Client: The target is an SCP2 domain-containing protein from Clostridiaceae.

Target sequence: MSDRKTYASGKKFWQVITTMVDFLNADQEENGYIPEDLELKVGYRMDDIGFHHTIVIENGYMKAKEGILEDADVIVKISSQTFHDMNTGKLNPMEALTASLFDFEKGDIGQILLAGNMPTMAYYRRACEKHGIQ

Starting nanobody: QVQLVESGGGLVQPRGSLRLSCAASGFPFDSFNMSWYRQAPGKEREMVSTINWFFGITNYSDSVKGRFTISRDNAKNTVYLHMNSLKPEDTAVYYCNAPGWRNMPWGQGTQVTVSS

Predicted starting complex, target first:
Amino acid sequence: MSDRKTYASGKKFWQVITTMVDFLNADQEENGYIPEDLELKVGYRMDDIGFHHTIVIENGYMKAKEGILEDADVIVKISSQTFHDMNTGKLNPMEALTASLFDFEKGDIGQILLAGNMPTMAYYRRACEKHGIQ
Amino acid sequence: QVQLVESGGGLVQPRGSLRLSCAASGFPFDSFNMSWYRQAPGKEREMVSTINWFFGITNYSDSVKGRFTISRDNAKNTVYLHMNSLKPEDTAVYYCNAPGWRNMPWGQGTQVTVSS
């Protein structure tokens, strides 16, 4: 486990996430990466930075909301550092799962897999670059 | 420009093996689920197998489970289908594709023929 701390608080993390969502939505008209028939709400509980959020996908659009929505389909408990390391290629996602570095408080991995071909890693990395996060 | 090039097909005897390859370009391959499909003469195209881009989790249709293995090499932008214990009913044109993306074209496919 790395001693490095990428996010000291939820504030910077939220800036990265909202920027990532903006990038993905901006490309939707041309590329259509967000499936238009997908409706999914994924909550993320990040106790290491005391911050939680929900990604809402519906009607070919993605929204980021603060907090865990009561009607979330999936709730993932994951540290911000594990999230970052998985989404920047520093930590293999299946290894993280089998080592219990994150788990599901609600729902299961099959529901996440339904999200399909959304290049969230690529857009997360672009958002990190914009905000000076390595 | 998005491009998919399937290869590795051929004529093979029953219980034989083949490895299919799909070279992909023009899109962020390492962020896309990839699937193999097949289409036999007079039949609709059917999904054979899928591999998830993030976790690497695989799924197979019942007709190929235990005999076929999907894998990917993100450094080469390539997805593979390892086909073992081939049967005449596996005869089809095989295609790779990224399910659920409206801009993904179909390639020419690669013919697999299992002799009877």
């Amino acid at each position: 486990m790395s001693d490095r701390k990428t996010y000291a608080s939820g504030k910077k993390f939220w800036q990265v996430i909202t920027t990532m969502v903006d990038f993905l939505n901006a490309d939707q008209e041309e590329n259509g990466y967000i499936p238009e028939d997908l409706e999914l709400k994924v909550g993320y509980r990040m106790d290491d930075i005391g911050f939680h959020h929900t990604i809402v996908i519906e009607n070919g659009y993605m929204k980021a909301k603060e907090g865990i929505l009561e009607d979330a389909d999936v709730i993932v408990k994951i540290s911000s550092q594990t999230f970052h390391d998985m989404n920047t290629g520093k930590l293999n996602p299946m290894e993280a799962l089998t080592a219990s570095l994150f788990d599901f408080e609600k729902g299961d991995i099959g529901q996440i897999l339904l999200a399909g071909n959304m290049p969230t890693m690529a857009y997360y990395r672009r958002a990190c670059e914009k905000h000076g996060i390595q | 420009q998005v491009q998919l090039v399937e290869s590795g097909g051929g004529l093979v005897q029953p219980r034989g093996s083949l490895r299919l390859s799909c070279a992909a370009s023009g899109f962020p391959f390492d962020s896309f689920n990839m699937s193999w499909y097949r289409q036999a003469p007079g039949k609709e195209r059917e999904m054979v197998s899928t591999i998830n881009w993030f976790f690497g989790i695989t799924n197979y249709s019942d007709s190929v489970k235990g005999r076929f293995t999907i894998s990917r090499d993100n450094a080469k932008n390539t997805v593979y289908l390892h086909m073992n214990s081939l049967k005449p009913e596996d005869t089809a044109v095989y295609y790779c594709n990224a399910p659920g993306w409206r801009n993904m074209p179909w390639g020419q496919g690669t013919q697999v023929t299992v002799s009877s």

Consultant: Every structure here is computed, and the effect of each change is inferred from a prediction rather than measured.

Client: With residues numbered sequentially along each chain, what does F32Y in the binder's CDR1 do?

Consultant: It is predicted to bind more tightly, and becomes the parent. Phe32 lies against the target's Tyr33 and Asn117. Tyr32 keeps a ring against Tyr33, adds a hydrogen bond to it, and touches Pro119 instead of Asn117. Nearby, the binder's Asp30 gains a salt bridge with the target's Arg125, though a few contacts elsewhere fade. The hydroxyl probably helps by adding a polar link without sacrificing aromatic packing.

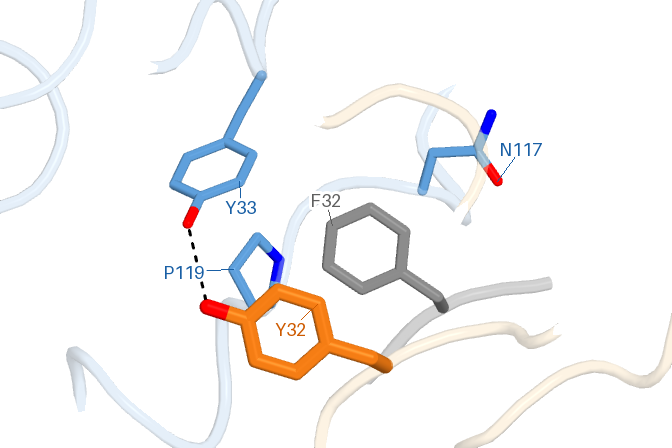
F32Y, with the old side chain in gray, the new one in orange, and the target's Tyr33, Asn117 and Pro119 in blue. In every panel, a dashed line is a polar contact in that particular model; only those that persist from model to model count as bonds in the text.

Client: What about W53I, in CDR2?

Consultant: Predicted affinity decreases sharply. The parent's Trp53 hydrogen-bonds to the target backbone at Gly116 and Met118 and rests on Met121. The variant has no reliable pose to inspect, but isoleucine has neither a broad ring nor a side-chain donor, and losing these may be what costs it.

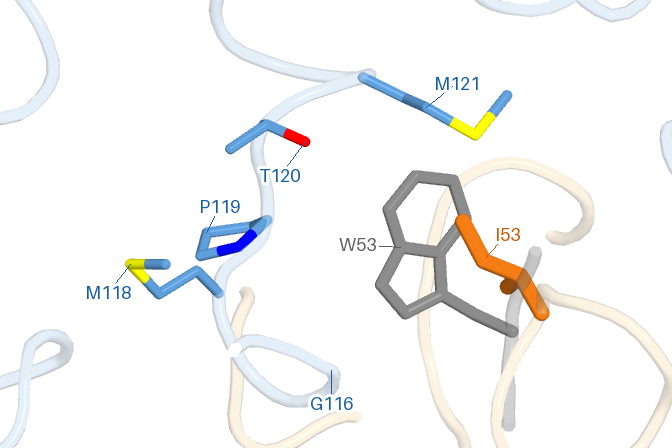
W53I beside the target's Gly116, Met118, Pro119, Thr120 and Met121.

Client: How does Y32M compare with the parent?

Consultant: It underperforms in silico. Met32 still lies against the target's Tyr33, but the hydrogen bond and the Pro119 contact disappear. The binder's Pro28 now touches both of those target residues, apparently without making up the loss. A flexible hydrophobic chain seems an incomplete substitute for a ring bearing a hydroxyl, so Tyr32 stays.

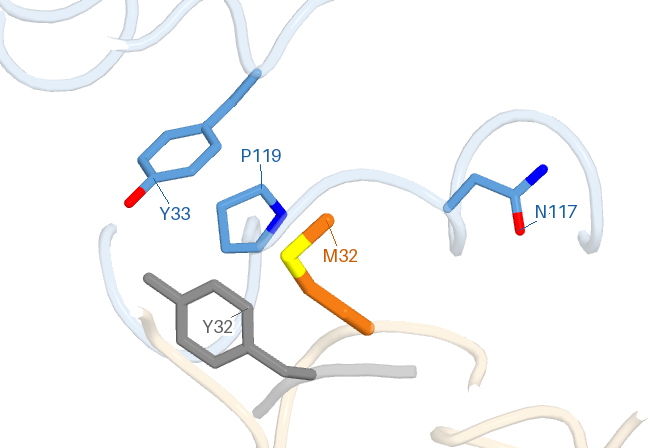
Y32M with the target's Tyr33, Asn117 and Pro119.

Client: The next round tries G100A in CDR3. What happens?

Consultant: The variant is far less likely to bind, by the model. Gly100 only grazes the target's Asn31, Gly32, Tyr33 and Asn117, and with alanine the binder cannot be placed with confidence. Such light contacts do not explain the drop. There may be no room for a methyl group, or the loop may need a backbone shape that glycine adopts more easily.

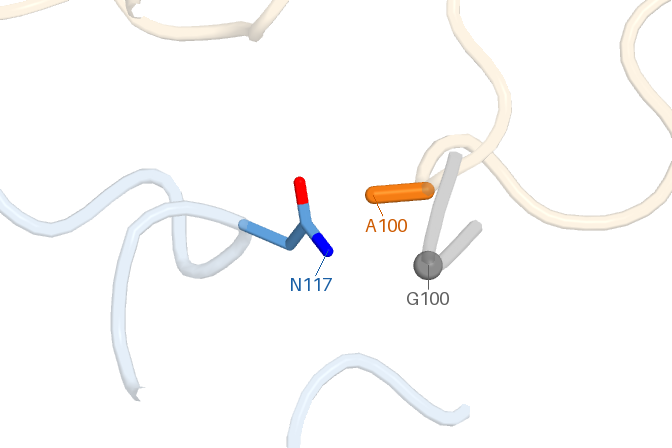
G100A near the target's Asn117.

Client: And P28M, in CDR1?

Consultant: It is predicted to be strongly deleterious. Pro28 sits against Ala122 in a target helix. Met28 keeps that contact and also reaches Arg125, while the binder's Trp53 loses its hydrogen bond to the target's Gly116 backbone. Proline's rigidity may help shape CDR1, which would matter more than extra reach.

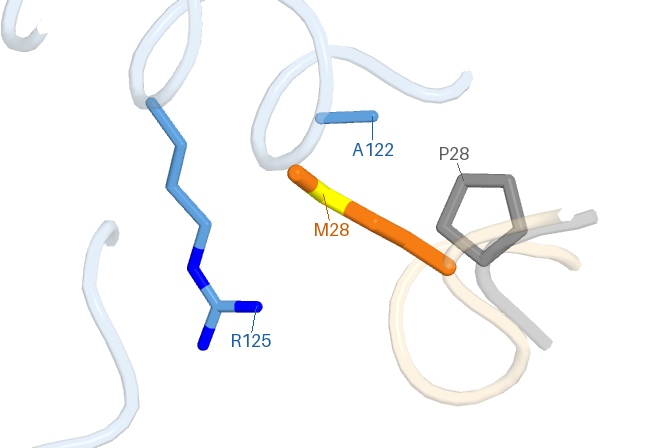
P28M with the target's Ala122 and Arg125.

Client: What comes of S31D, in the same loop?

Consultant: It is predicted to bind much more weakly. Ser31 nestles against the target's Pro119, Met121 and Ala122. Asp31 gives up Met121 and gains a hydrogen bond to the Ala122 backbone, but its neighbors suffer: the binder's Asp30, Tyr32 and Asn33 lose their polar links to the target's Arg125, Tyr33 and Gly116, respectively. A charge on this largely nonpolar patch, right beside another aspartate, plausibly unsettles the loop.

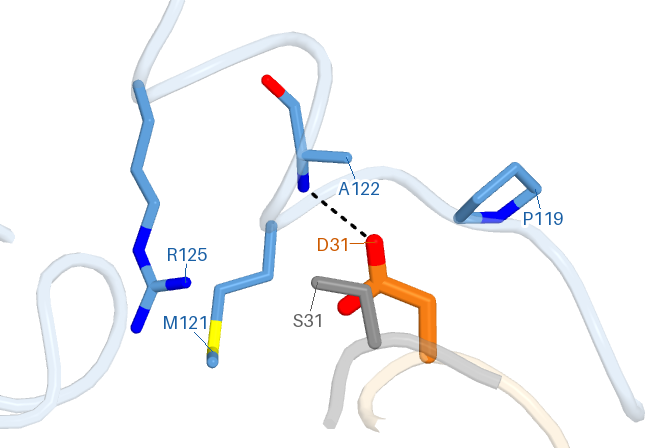
S31D with the target's Pro119, Met121, Ala122 and Arg125.

Client: How does F55R in CDR2 fare?

Consultant: It underperforms by a wide margin in silico. Phe55 fits against a hydrophobic patch formed by the target's Pro93, Met94, Phe102 and Ile109. The arginine variant yields no trustworthy pose. Burying a positive charge among those side chains would be costly, which is a likely reason.

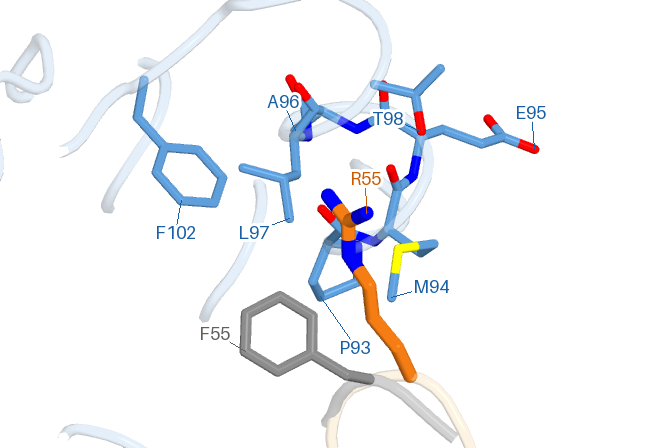
F55R, laid onto the parent's pose, with target residues including Pro93, Met94, Leu97 and Phe102.

Client: What does N103H do in CDR3?

Consultant: Predicted affinity falls steeply. Asn103 hydrogen-bonds to the backbone of the target's Glu30, and His103 keeps that bond while adding contact with Asn31. However, the binder's Pro99 loses its packing with the target's Asn117, and Trp101 its packing with Asn31. The bulkier ring may nudge CDR3 out of place, though these shifts look modest for so large a drop.

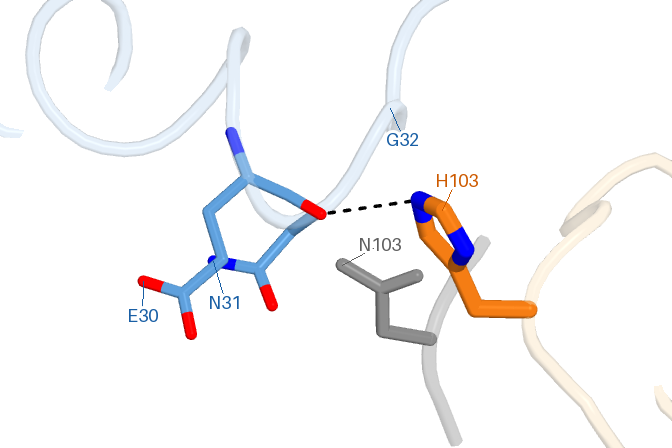
N103H beside the target's Glu30, Asn31 and Gly32.

Client: And W101I, also in CDR3?

Consultant: By the model, binding becomes much less likely. Trp101 hydrogen-bonds to the target's Asn31 and lies against both Asn31 and Tyr33. With isoleucine, the placement of the binder is uncertain. This partly polar, partly aromatic site probably suits an indole, which offers a flat face and a donor together.

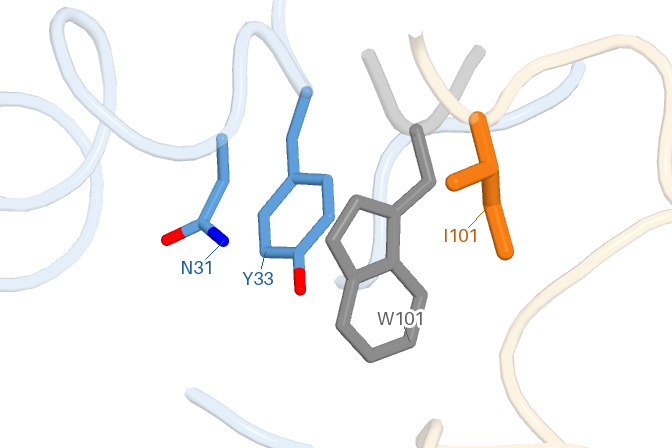
W101I with the target's Asn31 and Tyr33.

Client: What is the result of F55M?

Consultant: It is predicted to bind more weakly than the parent. Met55 retains the target's Pro93, Met94 and Ile109, but exchanges Phe102 for Leu97. The penalty is milder than with arginine, which suggests that hydrophobicity meets part of the need here, and that a ring able to meet the target's Phe102 fits better still.

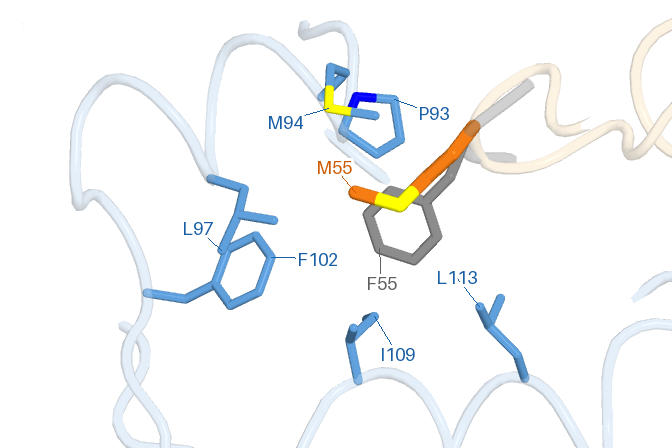
F55M among the target's Pro93, Met94, Leu97, Phe102, Ile109 and Leu113.

Client: How about W53Y?

Consultant: Predicted affinity increases markedly, and this variant, carrying Tyr32 and Tyr53, becomes the parent. Trp53 bonds to the target backbone at Gly116 and Met118, whereas Tyr53 does so at Met118, Thr120 and Met121. It keeps the packing on Met121 and adds Pro119, and the binder's Phe54 regains contact with Met121. A hydroxyl can both donate and accept hydrogen bonds, which probably suits this stretch of backbone, where a loop enters a helix, better than tryptophan's donor-only nitrogen. Isoleucine's side chain can do neither.

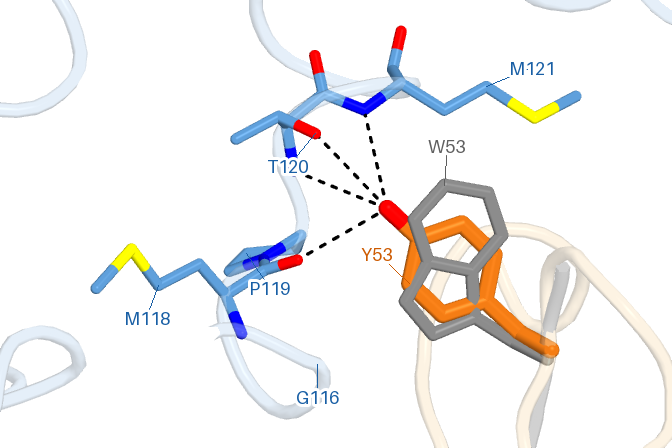
W53Y with the target's Gly116, Met118, Pro119, Thr120 and Met121.

Client: What does D30E in CDR1 do to this parent?

Consultant: It is predicted to be highly deleterious. Asp30 and Glu30 both form a salt bridge with the target's Arg125, and the only contact lost is between the binder's Pro28 and the target's Ala122. That hardly accounts for the size of the effect. The longer side chain may have to shift the loop to keep its partner.

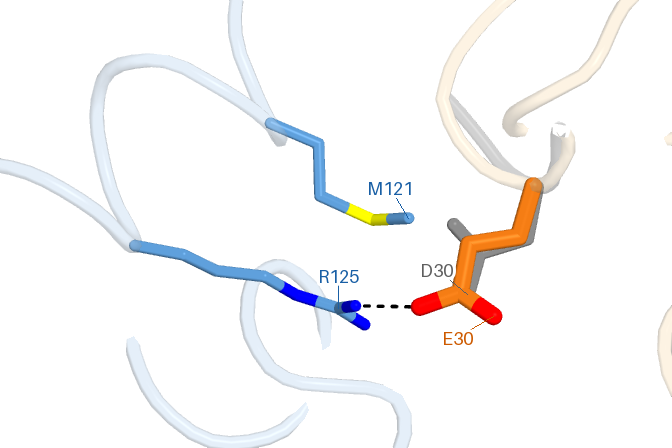
D30E with the target's Met121 and Arg125.

Client: And Y32I?

Consultant: The model makes it less likely to bind. Tyr32's hydrogen bond to the target's Tyr33 goes, along with its packing on Tyr33 and Pro119, and Ile32 finds no consistent partner. The binder's Ser31 picks up Pro119, but Trp101 loses its packing with the target's Asn31. A short, branched side chain seems unable to span the space the ring occupies.

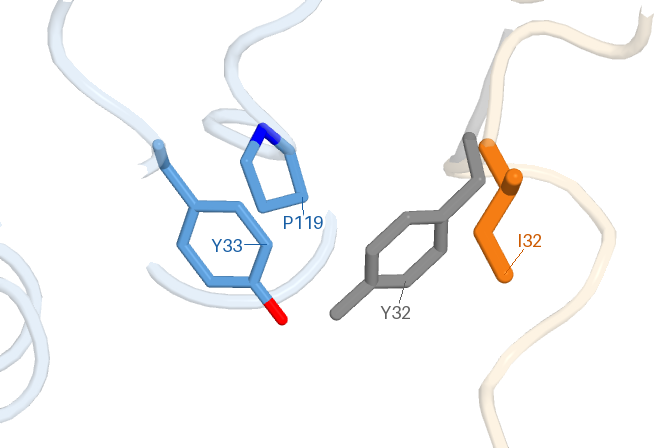
Y32I with the target's Tyr33 and Pro119.

Client: What happens with R102G in CDR3?

Consultant: It is predicted to bind far more weakly. Arg102 hydrogen-bonds to the backbone of the target's Glu29, and its own backbone pairs with that of the target's Asn31. No dependable pose emerges with glycine. Arginine probably suits this spot because the end of a helix exposes carbonyl groups that welcome a positive donor. Glycine removes that side chain and may also loosen the loop.

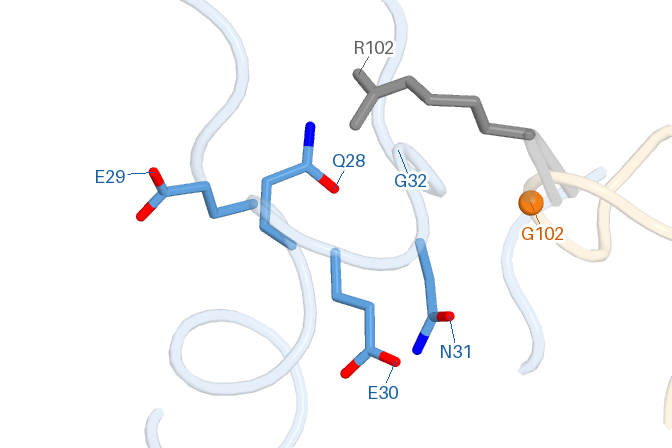
R102G beside the target's Gln28, Glu29, Glu30, Asn31 and Gly32.

Client: How does Y32N do?

Consultant: It underperforms severely in silico. Asn32 loses the packing and the hydrogen bond that Tyr32 makes with the target's Tyr33, and merely brushes Pro119. In CDR3, the binder's Pro99 loses contact with the target's Asn117, and Trp101 its hydrogen bond to Asn31. Since methionine and isoleucine cost less, polarity alone seems insufficient: the position apparently needs nonpolar bulk as well.

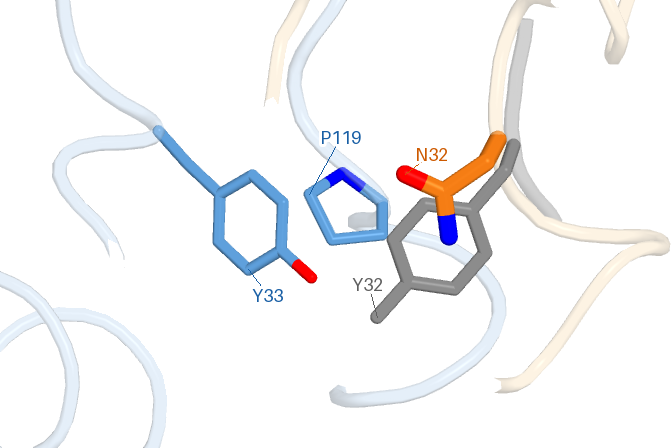
Y32N with the target's Tyr33 and Pro119.

Client: What about D30A?

Consultant: Predicted affinity decreases greatly. The salt bridge to the target's Arg125 is gone, Ala30 only skims Met121, and the binder's Phe54 loses its own contact with Met121. Taken with the glutamate result, this suggests that both the negative charge and aspartate's short reach matter.

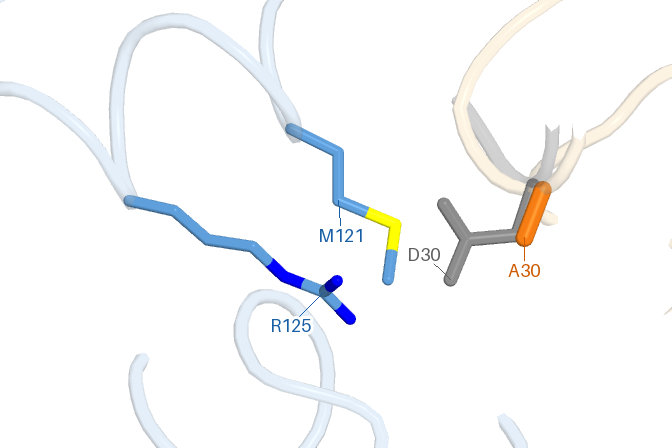
D30A with the target's Met121 and Arg125.

Client: And F54N, in CDR2?

Consultant: That change is predicted to be very deleterious. Phe54 lies across the target's Met86, Asn87, Pro93 and Met121, and the asparagine variant cannot be positioned reliably. A small amide would presumably leave this mostly hydrophobic surface poorly covered.

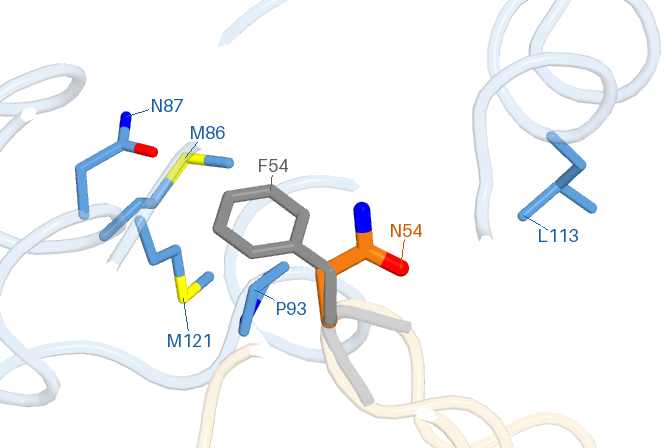
F54N among the target's Met86, Asn87, Pro93, Leu113 and Met121.

Client: Which design comes out best overall?

Consultant: The one carrying F32Y and W53Y. It is predicted to bind much more tightly than the starting nanobody, and its interface is modelled with confidence.

Final sequence: QVQLVESGGGLVQPRGSLRLSCAASGFPFDSYNMSWYRQAPGKEREMVSTINYFFGITNYSDSVKGRFTISRDNAKNTVYLHMNSLKPEDTAVYYCNAPGWRNMPWGQGTQVTVSS

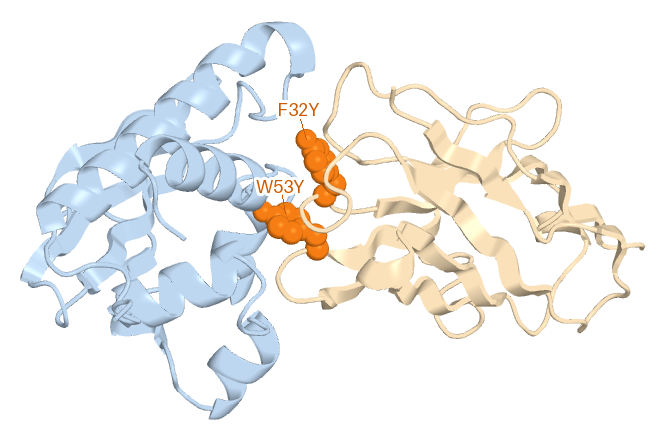
The whole final complex, with the target in pale blue, the binder in pale orange, and the side chains changed by F32Y and W53Y as orange spheres.

Client: So what does this target want from a binder?

Consultant: The predictions favor aromatic rings matched to the local chemistry. In CDR2, the binder's Phe54 and Phe55 cover the hydrophobic surface around the target's Met86, Pro93, Met94 and Phe102. Where packing and hydrogen bonding are both on offer, they favor rings with a polar group: the binder's Tyr53 at the target backbone from Met118 to Met121, Tyr32 against the target's Tyr33, and Trp101 against its Asn31 and Tyr33.

Around those rings, they favor the binder's short, acidic Asp30 facing the target's Arg125, and Arg102 and Asn103 bonding to the target backbone from Glu29 to Asn31. The binder's Pro28, Ser31 and Gly100 appear best left compact.

They disfavor replacing the interface rings with aliphatic or small polar side chains, placing charge on the nonpolar patches, and enlarging the compact residues. Even a change that keeps a salt bridge or adds a contact can lower predicted affinity, so it has to be judged along with what happens to its neighbors.